# Fitting a minibinder to an inorganic diphosphatase

The target is the inorganic diphosphatase of Kineobactrum salinum, an enzyme that splits pyrophosphate into phosphate. The site combines a largely hydrophobic group of strands, their neighboring loops and a helix.

Target sequence, possibly a single domain: MPVVYPANYGTLPSTLAGDNDPLDVLVYTREPVVPGALIRVRPIGILKMLDGGEQDDKLVAVPADEVDPAYTRVRDITDLPEIELQRLQAFFTVYKQLPAGRKQIELQGVGDRAAAFEVTRAALLRFAAEEGD

Starting binder, 92 residues: DDDTVKVTVRDLKTGKTYTVTVDEDELKKKGQLVVELDTDDASLLVNIIYKNGEPFVALFREDPDYWDDYESSEDDPYYRNSLIVRIGPDDQ

Predicted starting complex, target first:
Amino acid sequence: MPVVYPANYGTLPSTLAGDNDPLDVLVYTREPVVPGALIRVRPIGILKMLDGGEQDDKLVAVPADEVDPAYTRVRDITDLPEIELQRLQAFFTVYKQLPAGRKQIELQGVGDRAAAFEVTRAALLRFAAEEGD
Amino acid sequence: DDDTVKVTVRDLKTGKTYTVTVDEDELKKKGQLVVELDTDDASLLVNIIYKNGEPFVALFREDPDYWDDYESSEDDPYYRNSLIVRIGPDDQ
Repeated sequence: MPVVYPANYGTLPSTLAGDNDPLDVLVYTREPVVPGALIRVRPIGILKMLDGGEQDDKLVAVPADEVDPAYTRVRDITDLPEIELQRLQAFFTVYKQLPAGRKQIELQGVGDRAAAFEVTRAALLRFAAEEGD
Repeated sequence: DDDTVKVTVRDLKTGKTYTVTVDEDELKKKGQLVVELDTDDASLLVNIIYKNGEPFVALFREDPDYWDDYESSEDDPYYRNSLIVRIGPDDQ
């Protein structure tokens, strides 16, 4: 299978994750989105993973209802067809095939909408506290 | 060339409105701000991102069961609760 991201990869610019980088996001869209663009989304879940032993979670999101109403009924990651979730997980699992001594990605599991909100809230608050002047 | 950016936040259940005001020069300098807004029944995080001379506003409510209860405007039109993602280069 050619290596193609299952969704658009981006960041939430107003967040700080636990590694002081912005929180990463995978956004499902019907068509690819131009790099650099801003898009309004709703979180639906989170991929919990390690990258070289460090927590490196990926938020999973869909376009906001006003951006693309085709996703209106997808409220939680469990609303995705099972095959789509399997594709997402498989992509990161295959990526683990790395030479010795290099950083490796370890998928720890999938969190639902509530878990995504908890991580997002923490990242937004961390940003607010560290950028508060 | 205004000195402030005003964001109106409306509670969709009651119609009550709230205003968040930020310094435009600070927003231009930092590129983005997150401001806490306490309403009668919720705490909101108001995310303001400055890009290409324009502010973009998103609201985050901490309780996912009440995600759609608020909307905001930084002029026209009003936007429901959302997050703003910058699509970026892959660095996997």

The binder's sixth strand pairs with the target's backbone around Thr11 and Gly36 to Val41, while other binder side chains meet the helix bearing target Phe117 to Glu131. Every structure and binding outcome here is computed, not measured. Each design modifies the current lead, initially the starting binder, and is compared with it.

## 1. A58M/F60H

Binder Ala58 grazes target Arg40, and binder Phe60 rests against target Phe117, Thr120, Arg121 and Leu124. Would A58M/F60H be a gain or a loss for binding?

Prediction: A large loss. The binder cannot be placed reliably. Polar histidine may suit the helix's greasy face poorly, though methionine could share the blame.

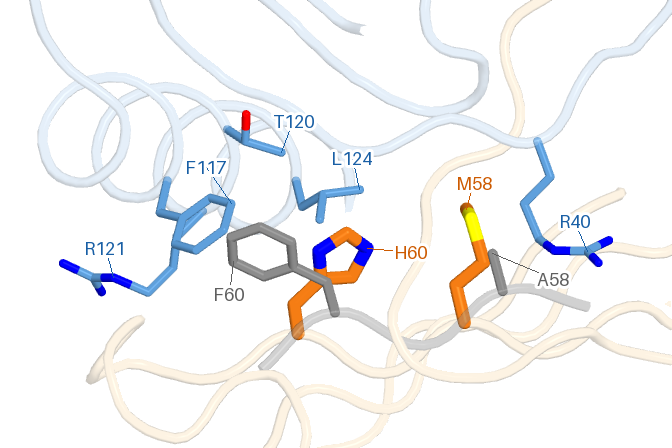
A58M/F60H near target Arg40, Phe117 and Leu124, with old side chains gray, new ones orange and target residues blue. Here and below, any dashes link polar atoms that lie close in one sampled model; the description keeps to bonds found in a majority of the models.

## 2. K51H

On the binder's fourth strand, Lys51 touches target Leu38 and hydrogen-bonds to the target's Gly36 backbone. True or false: K51H would outperform the current lead.

Prediction: True, and it becomes the lead. Histidine keeps the Leu38 contact without that hydrogen bond, while binder Asn47 gains one to the target's Pro13 backbone. This exchange does not clearly explain the improvement.

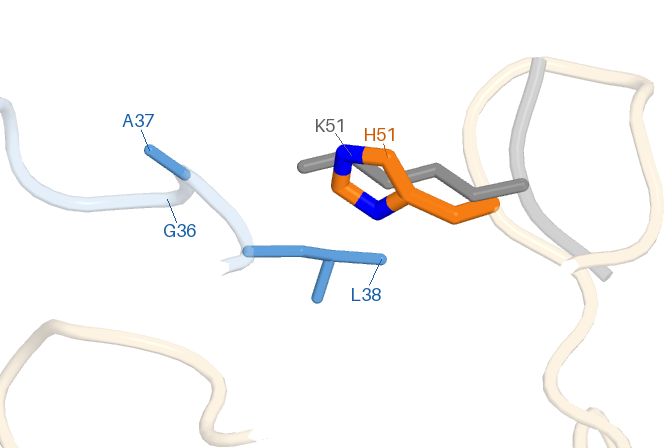
K51H beside target Gly36, Ala37 and Leu38.

## 3. K30R/E36P/I84L/G88P

Binder Lys30 and Gly88 hydrogen-bond to the backbones of target Glu131 and Tyr9, respectively. Binder Glu36 touches target Leu125, and binder Ile84 meets target Leu38 and Arg40. Would K30R/E36P/I84L/G88P outcompete the current lead?

Prediction: Yes, plausibly, and all four carry forward. In the binder, Arg30 and Leu84 keep their predecessors' neighbors, Pro36 makes no lasting contact, and Pro88 lies against target Tyr9 with a backbone bond to target Gly36. Proline may steady that loop, but no replacement is tested alone.

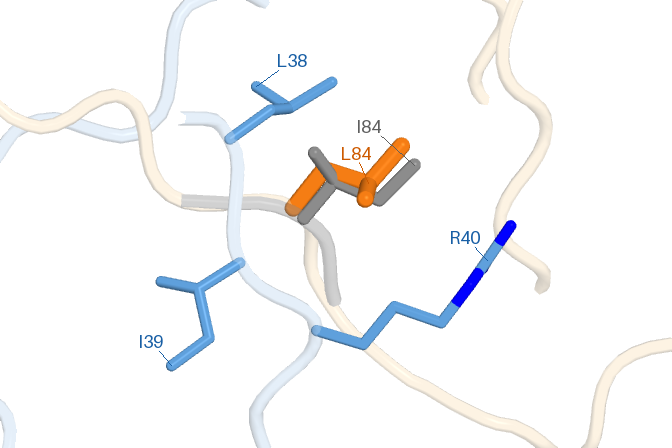
I84L beside target Leu38, Ile39 and Arg40.

## 4. R30Q/V85S

Binder Arg30 touches target Glu131. Val85, on the binder's sixth strand, nestles among target Gly10, Leu12, Val25, Val27 and Val41. Is R30Q/V85S neutral for binding?

Prediction: No, it is very detrimental. The binder shifts. Glutamine still reaches Glu131, but serine, despite bonding to the target's Thr11 backbone, retains only Val41 from that cluster. An underfilled hydrophobic pocket is a likely cause.

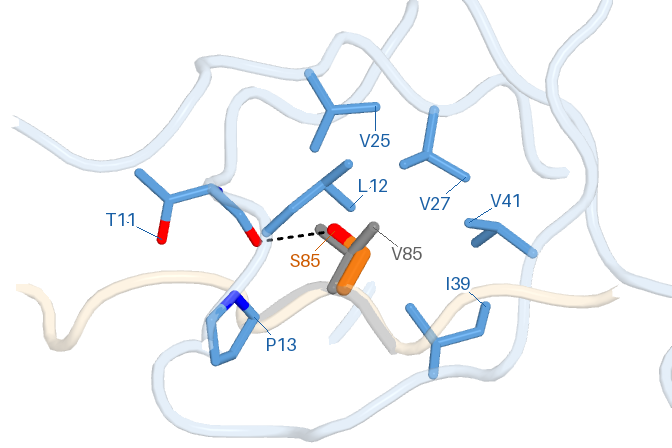
V85S among target Thr11, Leu12, Val25, Val27 and Val41.

## 5. N47K/E62K/R86F/P88M

Binder Asn47 skims target Ser14, and binder Glu62 forms a salt bridge with target Arg121. Binder Arg86 and Pro88 make backbone bonds to target Thr11 and Gly36, respectively. Would N47K/E62K/R86F/P88M help or hurt binding?

Prediction: It hurts badly, and no credible complex emerges. Putting a positive lysine opposite Arg121 is one suspect among the four replacements.

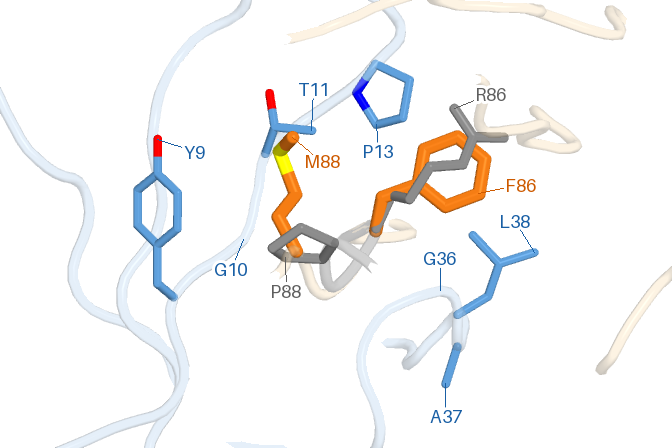
R86F/P88M near target Tyr9, Thr11, Pro13 and Gly36.

## 6. Q32G/H51Y

Binder Gln32 contacts target Pro13, Ser14 and Phe127. In the current lead, binder His51 touches target Ala37 and Leu38 and bonds to the target's Gly36 backbone. True or false: Q32G/H51Y would bind better.

Prediction: True, so both replacements stay. Glycine only brushes Phe127, while tyrosine keeps histidine's contacts and also lies against Gly36. The larger ring may cover this patch better, though glycine's contribution cannot be separated.

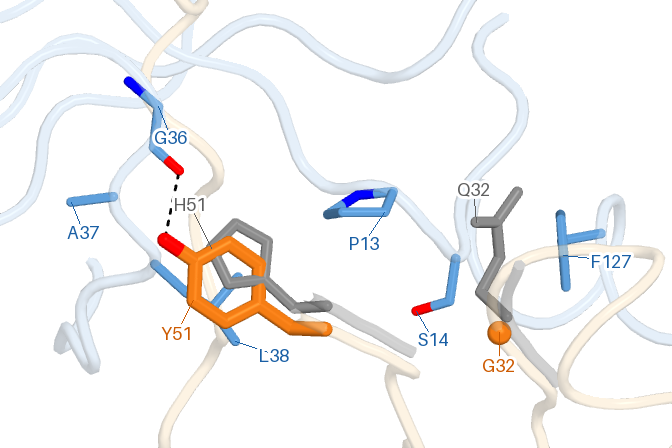
Q32G/H51Y near target Pro13, Gly36, Leu38 and Phe127.

## 7. F56H

Phe56, on the binder's fifth strand, leans on target Leu38. Would F56H outcompete the current lead?

Prediction: Plausibly not; they look evenly matched, and phenylalanine stays. Histidine also reaches Leu38, suggesting that either ring can serve here.

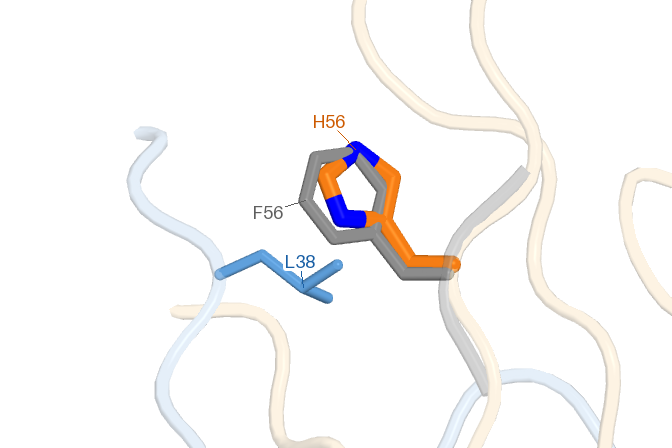
F56H beside target Leu38.

## 8. V34F

Val34, on the binder's third strand, sits among target Ser14, Leu124, Phe127 and Ala128. Is V34F a neutral change?

Prediction: No, it is strongly harmful. Phenylalanine loses Ala128, and binder Asn47 and Ile49 lose their contacts with target Ser14. The bulky ring probably pries a snug junction apart.

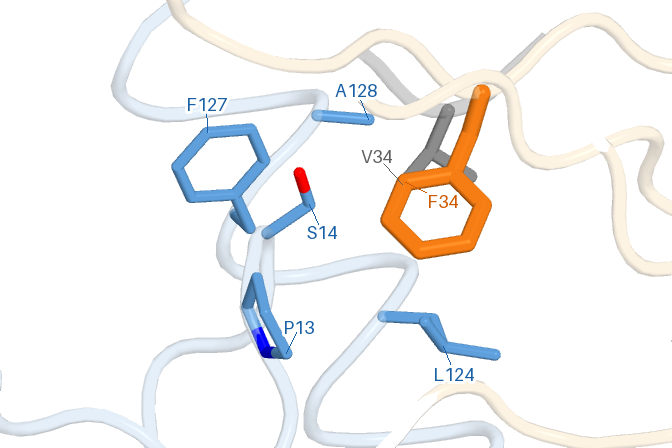
V34F among target Ser14, Leu124, Phe127 and Ala128.

## 9. Y51H/F56L/L84A/P89V

Binder Tyr51, Phe56 and Leu84 surround target Leu38, while binder Pro89 touches target Gly36. Would Y51H/F56L/L84A/P89V be a gain or a loss?

Prediction: A loss. Binder His51 and Leu56 still meet target Leu38, but binder Ile49 lets go of it, and the new alanine and valine make only glancing contacts. Thinner packing around Leu38 may be responsible.

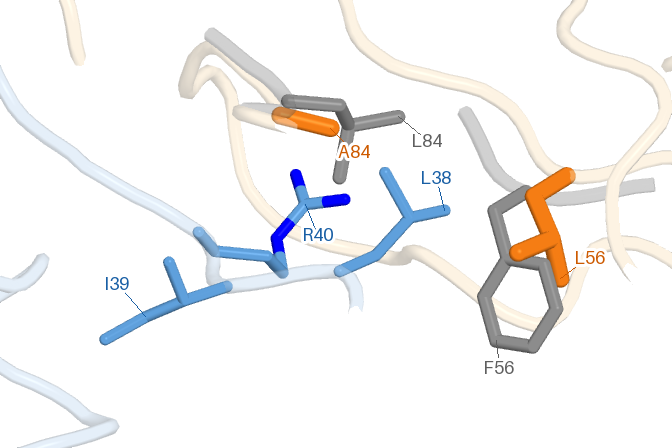
F56L/L84A near target Leu38, Ile39 and Arg40.

## 10. E26P/L45F/I49N/E62H

Binder Glu26 has no consistent target partner. Binder Leu45 meets target Leu124 and Leu125, binder Ile49 touches target Pro13, Ser14 and Leu38, and binder Glu62 pairs with target Arg121. True or false: E26P/L45F/I49N/E62H would beat the current lead.

Prediction: False, it falls far short, with no dependable binding arrangement. Proline in a helix, altered hydrophobic packing and removal of the salt bridge could each contribute.

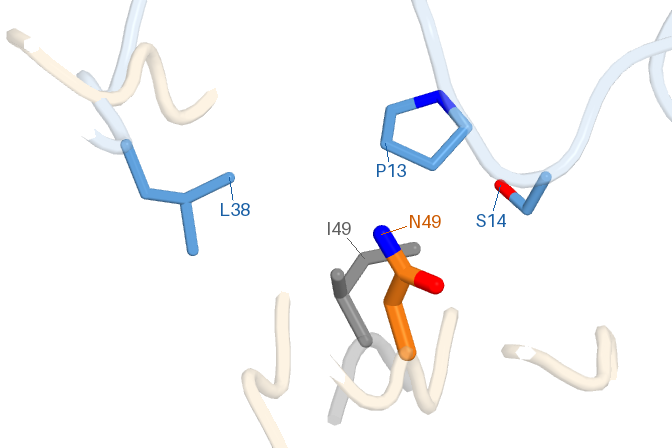
I49N, overlaid on the current lead's pose, near target Pro13, Ser14 and Leu38.

## 11. I87Y

Ile87 ends the binder's sixth strand, touching target Val33 and Ile39 and pairing with the backbone of target Gly36 and Ala37. Would I87Y outcompete the current lead?

Prediction: No, it would plausibly lose. Tyrosine keeps the backbone bonds but trades Ile39 for target Asn8 and Tyr9. Isoleucine's compact shape seems to fit this hydrophobic spot better.

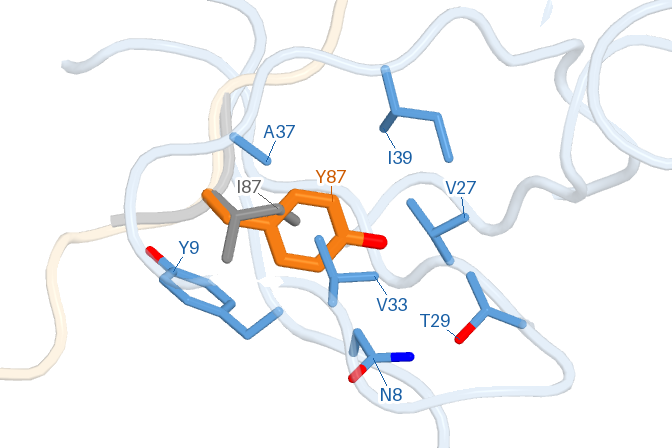
I87Y among target Asn8, Tyr9, Val33 and Ile39.

## 12. P89L

Pro89, in the binder's terminal loop, rests on target Gly36. Is P89L neutral as far as binding goes?

Prediction: No, it is highly detrimental. Leucine still touches Gly36, but binder Ile49, Tyr51 and Trp67 lose packing against target Ser14, Gly36 and Phe117, respectively. Proline's rigidity may help seat the wider interface.

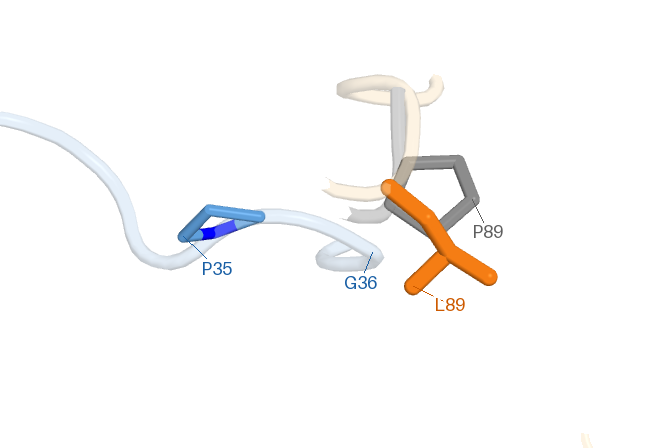
P89L beside target Pro35 and Gly36.

## 13. L45K/Y51W/Y78R/P89N

Binder Leu45 contacts target Leu124 and Leu125, binder Tyr51 and Pro89 both meet target Gly36, and binder Tyr78 makes no regular contact. Would L45K/Y51W/Y78R/P89N strengthen or weaken binding?

Prediction: It weakens it greatly, leaving the binder's placement uncertain. A charge against two leucines could be costly, as could losing Pro89, in line with design 12.

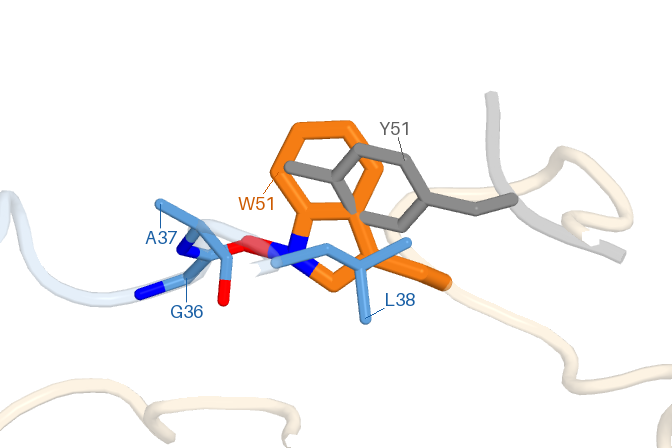
Y51W beside target Gly36, Ala37 and Leu38.

## 14. N47Q/V85Y

Binder Asn47 hydrogen-bonds to target Ser14, and binder Val85 fills the pocket lined by target Leu12, Val25 and Val27. True or false: N47Q/V85Y would outperform the current lead.

Prediction: False, it would underperform. Glutamine adds a hydrogen bond to the target backbone at Pro13, and tyrosine does so at Asn8 and Gly10 while losing Leu12. The new bonds may not repay the cost of fitting a large, polar-tipped ring into the pocket.

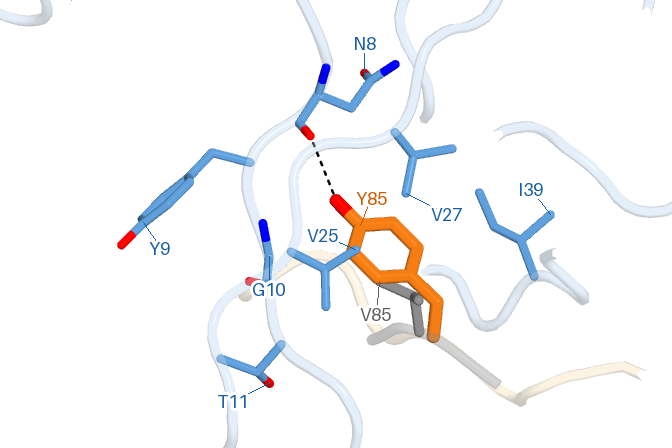
V85Y among target Asn8, Gly10, Val25 and Val27.

## 15. E26Q/S82V

Binder Glu26 lacks a stable target contact, while Ser82, in a binder loop, hydrogen-bonds to target Arg40. Would E26Q/S82V win out over the current lead?

Prediction: No, it would plausibly lose by a wide margin. No trustworthy complex forms. Valine lacks serine's hydroxyl, which may matter beside Arg40, although an effect of E26Q cannot be excluded.

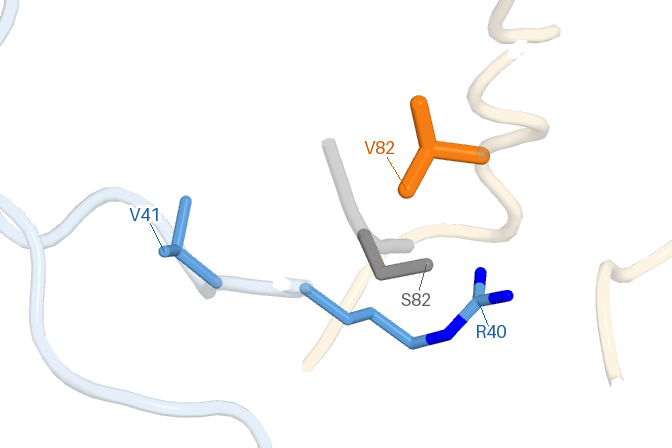
S82V, overlaid on the current lead's pose, beside target Arg40 and Val41.

## 16. R30E/L83F

Binder Arg30 now forms a salt bridge with target Glu131, and binder Leu83 tucks between target Leu12, Pro43 and Thr120. Is R30E/L83F neutral?

Prediction: No, it is severely damaging, and the binder finds no convincing position. Charge repulsion at Glu131 and crowding by phenylalanine are both reasonable explanations.

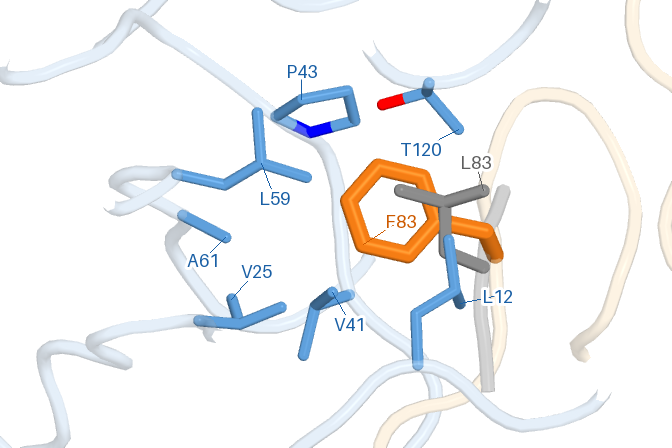
L83F among target Leu12, Val41, Pro43 and Thr120.

## What this target wants

The best design is number 6, predicted to bind far better than the start. It carries K30R/Q32G/E36P/K51Y/I84L/G88P.

Its sequence: DDDTVKVTVRDLKTGKTYTVTVDEDELKKRGGLVVPLDTDDASLLVNIIYYNGEPFVALFREDPDYWDDYESSEDDPYYRNSLLVRIPPDDQ

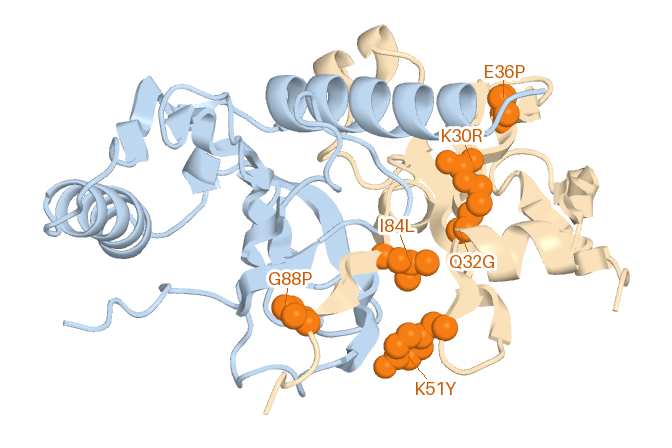
The final complex, with the target pale blue, the binder pale orange and side chains that differ from the start as orange spheres.

The predictions favor a binder strand that pairs with the target's backbone and fills its hydrophobic hollows with aliphatic side chains: Leu83, Val85 and Ile87. Prolines follow at binder positions 88 and 89, with the clearer evidence for Pro89. Binder Ile49, Tyr51 and Leu84 enclose target Leu38, joined by either phenylalanine or histidine at 56.

Along the target's helix, the favored binder has a compact Val34 and hydrophobic Leu45 and Phe60. Its polar residues complement their partners: binder Arg30, Glu62 and Ser82 face target Glu131, Arg121 and Arg40, respectively.

Single replacements argue most directly against bulky aromatics at binder positions 34 and 87, and against trading Pro89 for leucine. Less certainly, because the replacements come in groups, the predictions also disfavor reversing those paired charges or putting polar groups into hydrophobic contacts, even when they add hydrogen bonds.